# Reading a nanobody interface: a DUF2624 family protein

A methionine juts from a helix of the target, and both CDR1 and CDR2 of the starting nanobody lean on it. The target is a DUF2624 family protein from an unclassified Allobacillus, possibly just one domain of it. All structures and binding outcomes here are computed, and none has been checked by experiment.

Target sequence: MNVNYFHQYRVVRMCQHCWSYICIKGTDYRKVDYMIKQLVRMKLAQTSPKEIVQYSQRYNIPLSMSQSEQLLDFIHTKKIDPFSEKDRSLTFSYIEKNIGRQEAINAKKLLEKLAKEYNLEHLL

Starting nanobody: EVQLVESGGGLVQPGGSLRLSCTASGMISRFNLMGWYRQAPGNQRELAATILTTGNTAYADSVKGRFTISRDKNTVYLQMNSLKPEDTAVYYCHLLTLTSAFPFEEYWGQGTQVTVSS

Backbone model:
């Protein structure tokens, strides 16, 4: 398999099997959602500012290294849960007040693009 | 490069048992999800069982009480008891792991055939 094929399938199809047509019944599929949430929470806890810059560039939503550092410091210090609407609102309010309004818009767009890319919108 | 090496499939009579294993090799995060999906001819691939690094498990309703998933680091095991003809399928090892280039990457084994027939 070539690299482009692997890349496309891995990214596009990663979450589809967890909630695809074939995973339509049973409480165990809700347990799969919980396990996916735990992976995302762990990923956010380990995410570096360099990774945020990479994601922002991939999705054409500019965030600088300095802005990414500020954002992640807030996220890690406050132990932000990305699946909590309250915590997301706190994060966007922090960015707007302390970094800038455009940067808050940019961060919200980045979250939306990542959630869509990984088929995680239903968990938000 | 991450590789998944599966073993343990075969032919067994109804009521019998099999134990599948799968080892993930390569550079993977110590936080990951491993498990088994299965696909019978003419059907879509479906979850059988999955296990998080922390030990949390999930099972398809059709296998609860008969299948047990467990893991030792990057090796996952599926103990399949009280096998039925309906369990006949190709069983694929599945890995979902954290990465830095992408938040997650998904890997599949080549599959191992399980046949339950008299």
């Amino acid at each position: 398999m070539n690299v482009n094929y692997f890349h496309q399938y891995r990214v596009v199809r990663m979450c589809q099997h967890c909630w695809s047509y074939i995973c339509i019944k049973g409480t165990d599929y809700r347990k799969v959602d919980y396990m996916i949430k735990q992976l995302v929470r762990m990923k956010l806890a380990q995410t570096s500012p360099k990774e945020i810059v990479q994601y922002s560039q991939r999705y054409n939503i500019p965030l600088s290294m300095s802005q990414s550092e500020q954002l992640l410091d807030f996220i890690h210090t406050k132990k932000i849960d990305p699946f909590s609407e309250k915590d997301r609102s706190l994060t966007f309010s922090y960015i707007e007040k302390n970094i800038g309004r455009q940067e808050a818009i940019n961060a919200k767009k980045l979250l939306e693009k990542l959630a869509k890319e990984y088929n995680l919108e239903h968990l938000l | 490069e991450v590789q998944l090496v599966e073993s343990g499939g075969g032919l067994v009579q109804p009521g019998g048992s099999l134990r599948l294993s799968c080892t993930a090799s390569g550079m993977i995060s110590r936080f990951n999800l491993m498990g088994w999906y299965r696909q019978a001819p003419g059907n879509q691939r479906e979850l059988a069982a999955t296990i998080l690094t922390t030990g949390n498990t999930a099972y398809a309703d059709s296998v609860k009480g008969r299948f047990t998933i467990s893991r030792d680091k990057n090796t996952v095991y599926l103990q399949m008891n009280s096998l039925k003809p309906e369990d006949t399928a190709v069983y694929y090892c599945h890995l979902l792991t954290l990465t830095s280039a992408f938040p997650f990457e998904e890997y599949w084994g080549q599959g191992t055939q399980v046949t339950v027939s008299s």

Residues are numbered sequentially along each chain, not by an antibody scheme. Every change is made in the binder, and each trial is built on and compared with the running best, initially the starting design.

## Trial 1: P103V+E105S

In CDR3, Pro103 rests against the target's Tyr55 and Tyr118, while Glu105 has no steady partner. Predicted binding is about unchanged, so the running best stays.

Val103 only grazes Tyr118, and Ser105 finds no partner either. The pose shifts, giving up CDR3 backbone hydrogen bonds to target Lys43 and Tyr55 but adding packing on target Met42. These may roughly cancel.

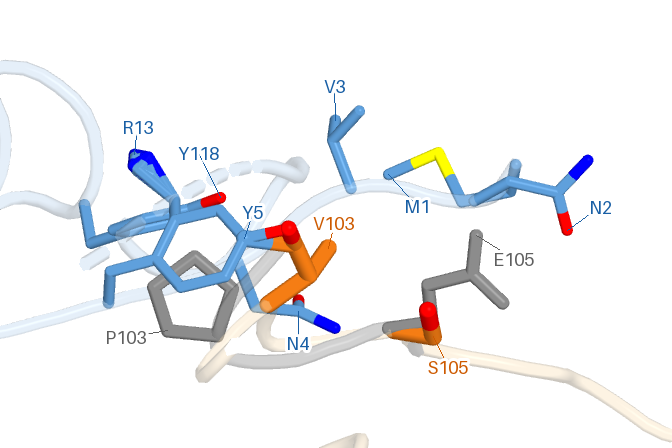
P103V+E105S near target Tyr118, with the old binder laid onto the new pose, old side chains gray, new ones orange and target residues blue. Throughout, dashed lines are the polar contacts of just the one model drawn; the text follows the consensus of the predictions, so the two can differ.

## Trial 2: L33F+Y59F

Leu33 in CDR1 touches the target's Met35, and Tyr59 in CDR2 makes a backbone hydrogen bond to target Asp28. The variant is predicted to bind far worse.

Phe33 reaches target Met35, Ile36 and Leu39, but Phe59 loses its contact and binder Leu96 leaves Leu39. The larger ring at 33 may push the binder out of place, though either change could be responsible.

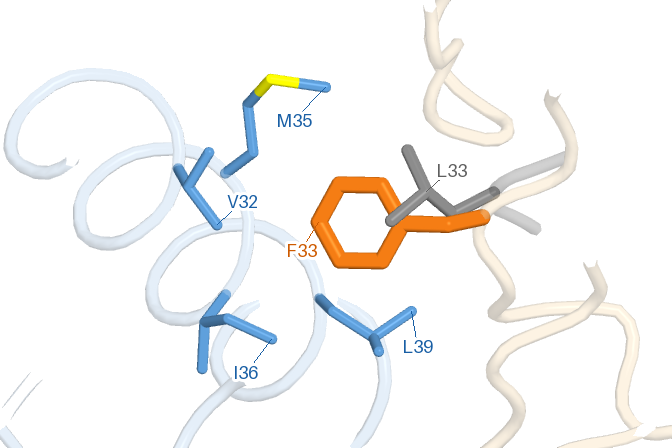
L33F beside target Val32, Met35, Ile36 and Leu39.

## Trial 3: Y107T

Tyr107 of CDR3 has no steady contact with the target. A weaker binder is expected from this change.

Thr107 also lacks a partner, yet the pose moves, and the binder's Asn56 and Leu96 leave target Met35 and Leu39. The tyrosine may support the loop's shape, since a residue can matter without touching the target.

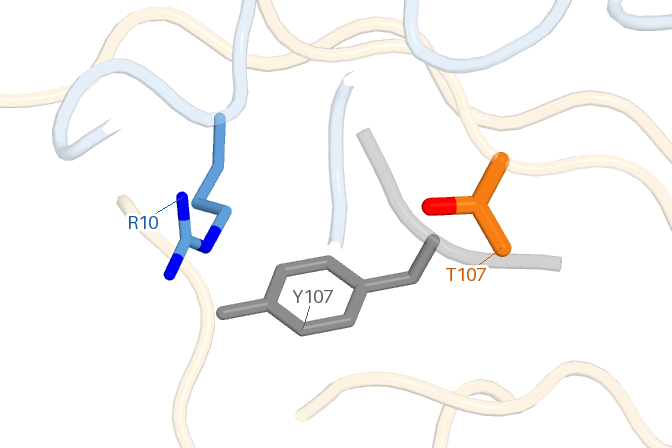
Y107T with target Arg10.

## Trial 4: N32I+A58W

Asn32 in CDR1 brushes the target's Leu39, and Ala58 in CDR2 sits against target Asp28 and Lys31. The pair is predicted to bind far worse.

No reliable pose emerges, so there are no new contacts to read. Tryptophan may be too large for the alanine's place, but the isoleucine could also contribute.

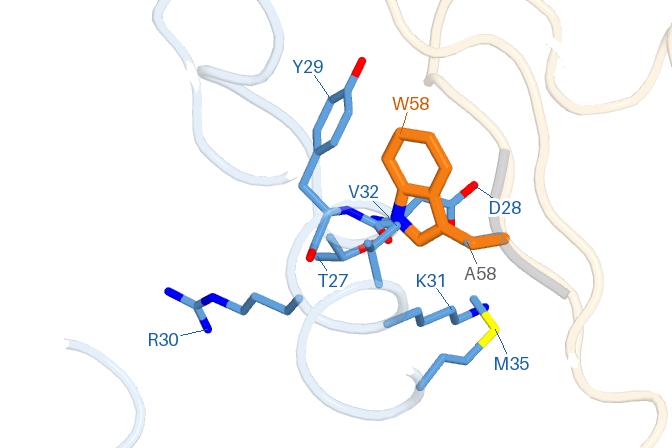
A58W laid onto the earlier design's pose, near target Asp28, Lys31 and Met35.

## Trial 5: S100T+F102Y+F104D

These CDR3 residues all engage the target: Ser100 through a backbone hydrogen bond to Tyr55, Phe102 against Arg58, and Phe104 against Leu39 and Val40. The result is expected to be a much weaker binder.

Its placement is uncertain. Aspartate at 104 is a plausible cause, because burying a charge against hydrophobic side chains is costly, but it is not tested alone.

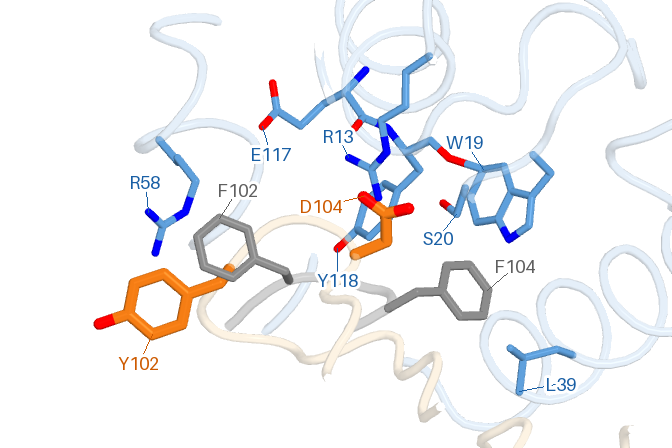
F104D and F102Y with target Leu39, Arg58 and Tyr118.

## Trial 6: L52W+F104T

Leu52 in CDR2 lies across the target's Met35, Gln38 and Leu39, while Phe104 covers target Leu39 and Val40. This variant is predicted to bind far worse.

Again the binder cannot be placed with confidence. Tryptophan may crowd the helix, threonine may leave hydrophobic surface uncovered, or both.

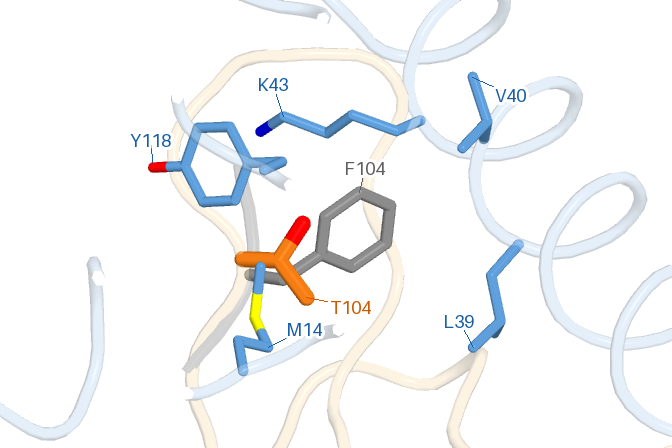
F104T laid onto the earlier design's pose, near target Leu39, Val40 and Lys43.

## Trial 7: P103L+F104V

Pro103 contacts the target's Tyr55 and Tyr118, and Phe104 its Leu39 and Val40. With both replaced, the design is expected to be a weaker binder.

In a shifted pose, Leu103 meets target Arg58 and Val104 meets Tyr118. Valine is hydrophobic, but it may be too small to stand in for the ring.

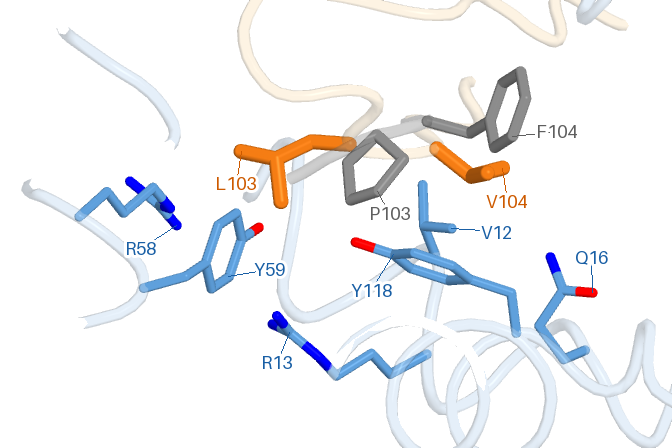
F104V and P103L near target Arg58, Tyr59 and Tyr118, with the old binder laid onto the new pose.

## Trial 8: N56W+S100H

Asn56 in CDR2 touches the target's Met35, and Ser100 has its backbone hydrogen bond to target Tyr55. The design is predicted to bind far worse.

His100 keeps that bond and adds one to target Glu51, while Trp56 lies on target Tyr34 instead of Met35. Binder Leu96 leaves Leu39 and Thr99 loses its bond to Lys43. The larger side chains may gain their contacts at the expense of the overall fit.

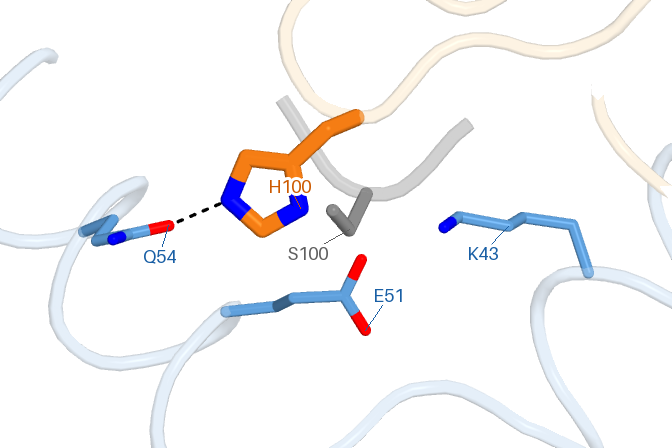
S100H with target Lys43, Glu51 and Gln54.

## Trial 9: P103Q

This time Pro103, which rests on target Tyr55 and Tyr118, changes alone. The variant is predicted to bind better and becomes the running best.

Gln103 only skims the target's Arg58, Tyr59 and Tyr118. As the pose shifts, binder Arg30 hydrogen-bonds to target Gln46, Phe31 meets Lys43, and Thr54 meets Met42. Trial 7 gains the same contacts, however, so they do not explain the outcome by themselves. Glutamine may simply suit a lightly buried position.

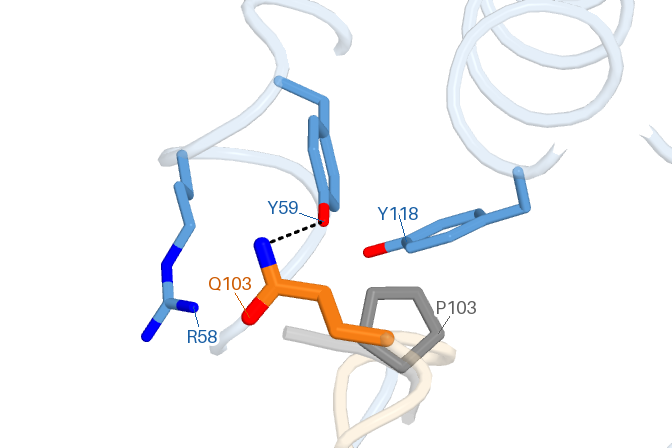
P103Q near target Arg58, Tyr59 and Tyr118, with the old binder laid onto the new pose.

## Trial 10: T99G+S100P+A101G

In the running best's CDR3, Thr99 grazes target Lys43. Ser100 hydrogen-bonds to target Glu51, Ala101 makes a backbone bond to target Tyr59, and both touch Tyr55. A stronger binder is expected, and all three changes are carried forward.

Pro100 lies against Tyr55, Gly101 keeps the backbone bond, and Gly99 still grazes Lys43. The binder's Leu96 and Phe104 now reach target Trp19. Flexible glycines around a rigid proline may allow a more suitable turn, but the credit belongs to the set.

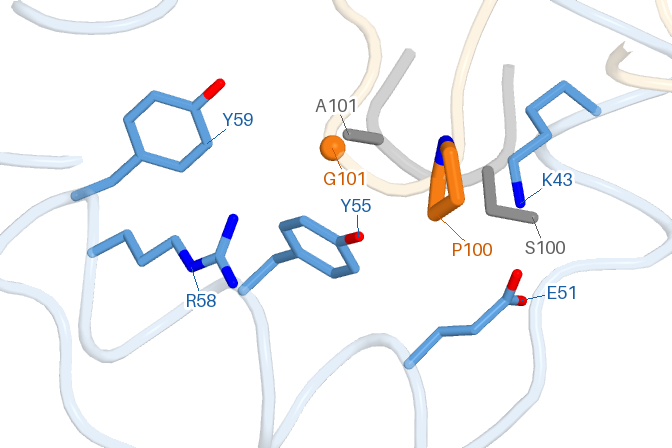
S100P and A101G with target Glu51, Tyr55 and Tyr59.

## Trial 11: N56L

Asn56 now makes only light contact with the target's Tyr34 and Met35. The variant is predicted to bind about equally well and is not kept.

Leu56 packs against both, as a hydrophobic side chain can. However, binder Leu52 trades Met35 for Met42, and Phe104 leaves target Trp19, perhaps offsetting the gain.

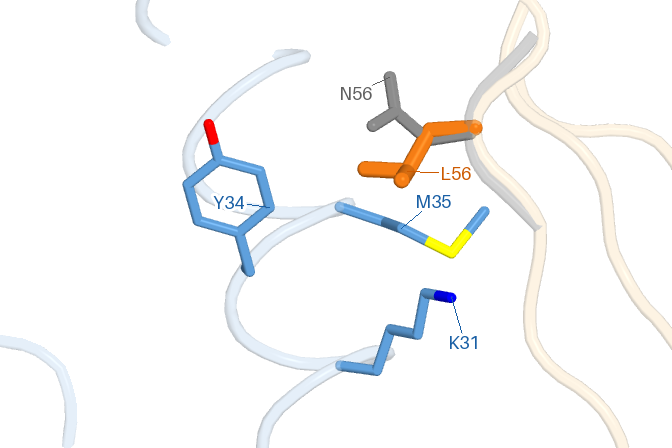
N56L beside target Lys31, Tyr34 and Met35.

## Trial 12: L52F+L96P+Y107H

Leu52 contacts the target's Met35 and Leu39. In CDR3, Leu96 touches target Trp19 and Tyr107 brushes target Gln8. This combination is expected to be a far weaker binder.

Phe52 moves toward target Tyr34, Pro96 meets Leu39, and His107 has no partner. Binder Phe31 loses its hold on target Met42, Lys43 and Gln46. Proline may distort the base of CDR3, though the effects cannot be separated.

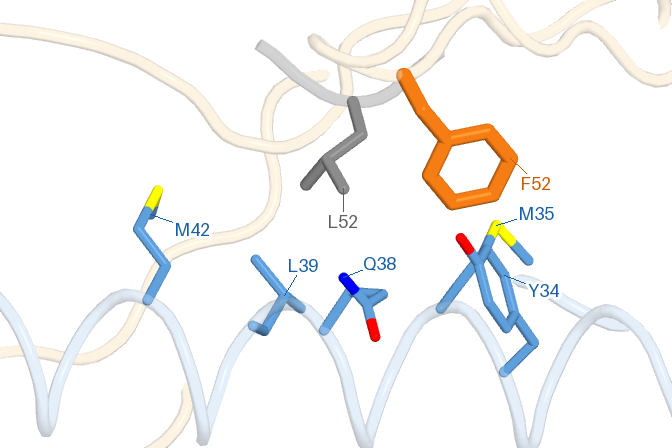
L52F with target Tyr34, Met35, Leu39 and Met42.

## Trial 13: N56L+E105G

Asn56 lightly touches the target's Tyr34 and Met35, and Glu105 just reaches target Trp19. The pair is predicted to bind better, making it the new running best.

Leu56 settles on target Met35 and Gln38, while Gly105 has no steady contact. In the shifted pose, binder Leu33 gains target Ile36 and framework Leu47 gains Val32. Since N56L alone is neutral, the glycine appears to matter, by itself or together with the leucine, possibly by loosening CDR3.

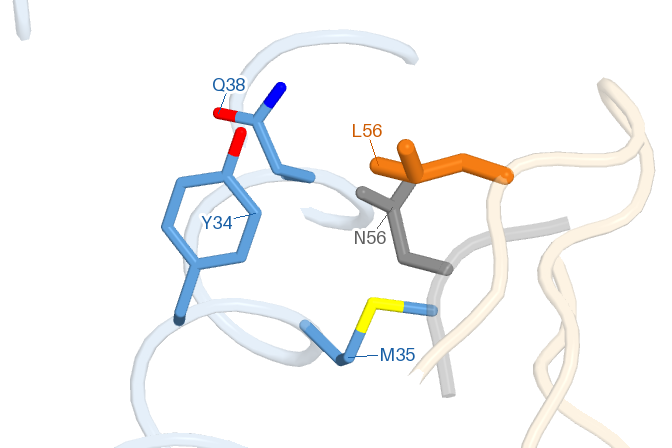
N56L beside target Tyr34, Met35 and Gln38.

## Trial 14: N32F

Asn32 in CDR1 still only brushes the target's Leu39. With phenylalanine here, the design is predicted to bind worse.

The ring gets no firmer hold on Leu39. Meanwhile, neighbouring Leu33 loses target Ile36 and Leu39, and binder Leu47 loses Val32, which suggests that the bulk disturbs nearby packing.

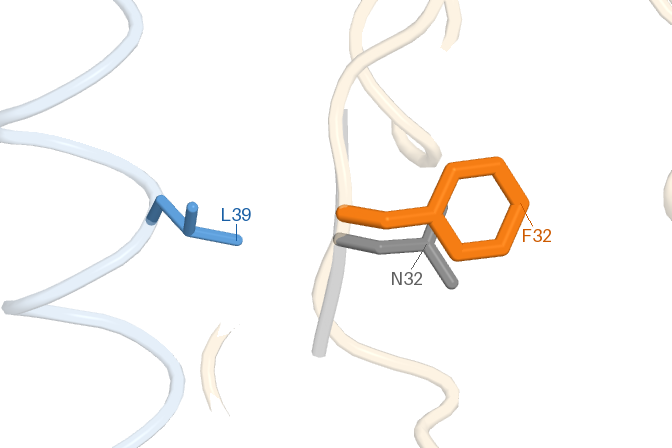
N32F near target Leu39.

## Trial 15: L52V+F104M+E106W

Leu52 spans the target's Gln38, Leu39 and Met42. Phe104 rests on target Tyr118 and Leu120, and Glu106 in CDR3 skims target Val12 and Met14. The variant is expected to be a weaker binder.

Met104 keeps both partners and adds a backbone hydrogen bond to Tyr118, while Trp106 finds target Trp19. Val52 touches Met35 and Met42 but no longer covers Gln38 or Leu39. That loss may outweigh the gains, although no change is isolated.

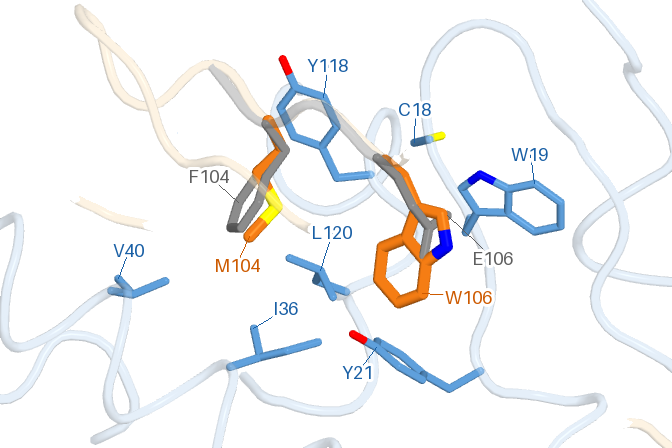
F104M and E106W with target Trp19, Tyr118 and Leu120.

## What the predictions favor

The overall best is the design from trial 13, carrying N56L+T99G+S100P+A101G+P103Q+E105G. It is predicted to bind far better than the start, and its interface is modelled with confidence.

Final nanobody: EVQLVESGGGLVQPGGSLRLSCTASGMISRFNLMGWYRQAPGNQRELAATILTTGLTAYADSVKGRFTISRDKNTVYLQMNSLKPEDTAVYYCHLLTLGPGFQFGEYWGQGTQVTVSS

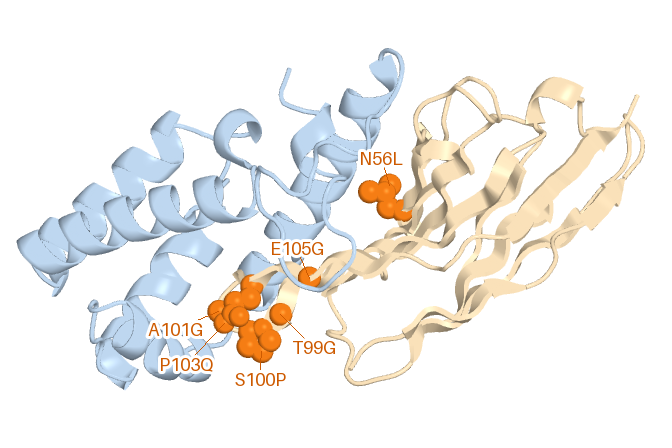
The final complex, with the target pale blue, the binder pale orange and side chains that differ from the start as orange spheres.

The predictions favor hydrophobic cover for the target's helical face around Met35, Ile36, Leu39 and Met42. The binder supplies it with leucines at 33, 52, 56, 96 and 98 and with Phe31. In CDR3, Pro100 rests on target Tyr55, Phe102 on Lys43 and Leu44, and Phe104 on Tyr118 and Leu120. Polar contacts complete the interface, including binder Arg30 with target Gln46 and framework Asp61 with target Lys31.

In the loop itself, the predictions favor glutamine at 103 and, as parts of combinations, glycines at 99, 101 and 105. They argue against phenylalanine at 32 and threonine at 107. With less certainty, because these changes come in groups, they also discourage large aromatics at 33, 52, 56 and 58, and replacing Leu52 or Phe104.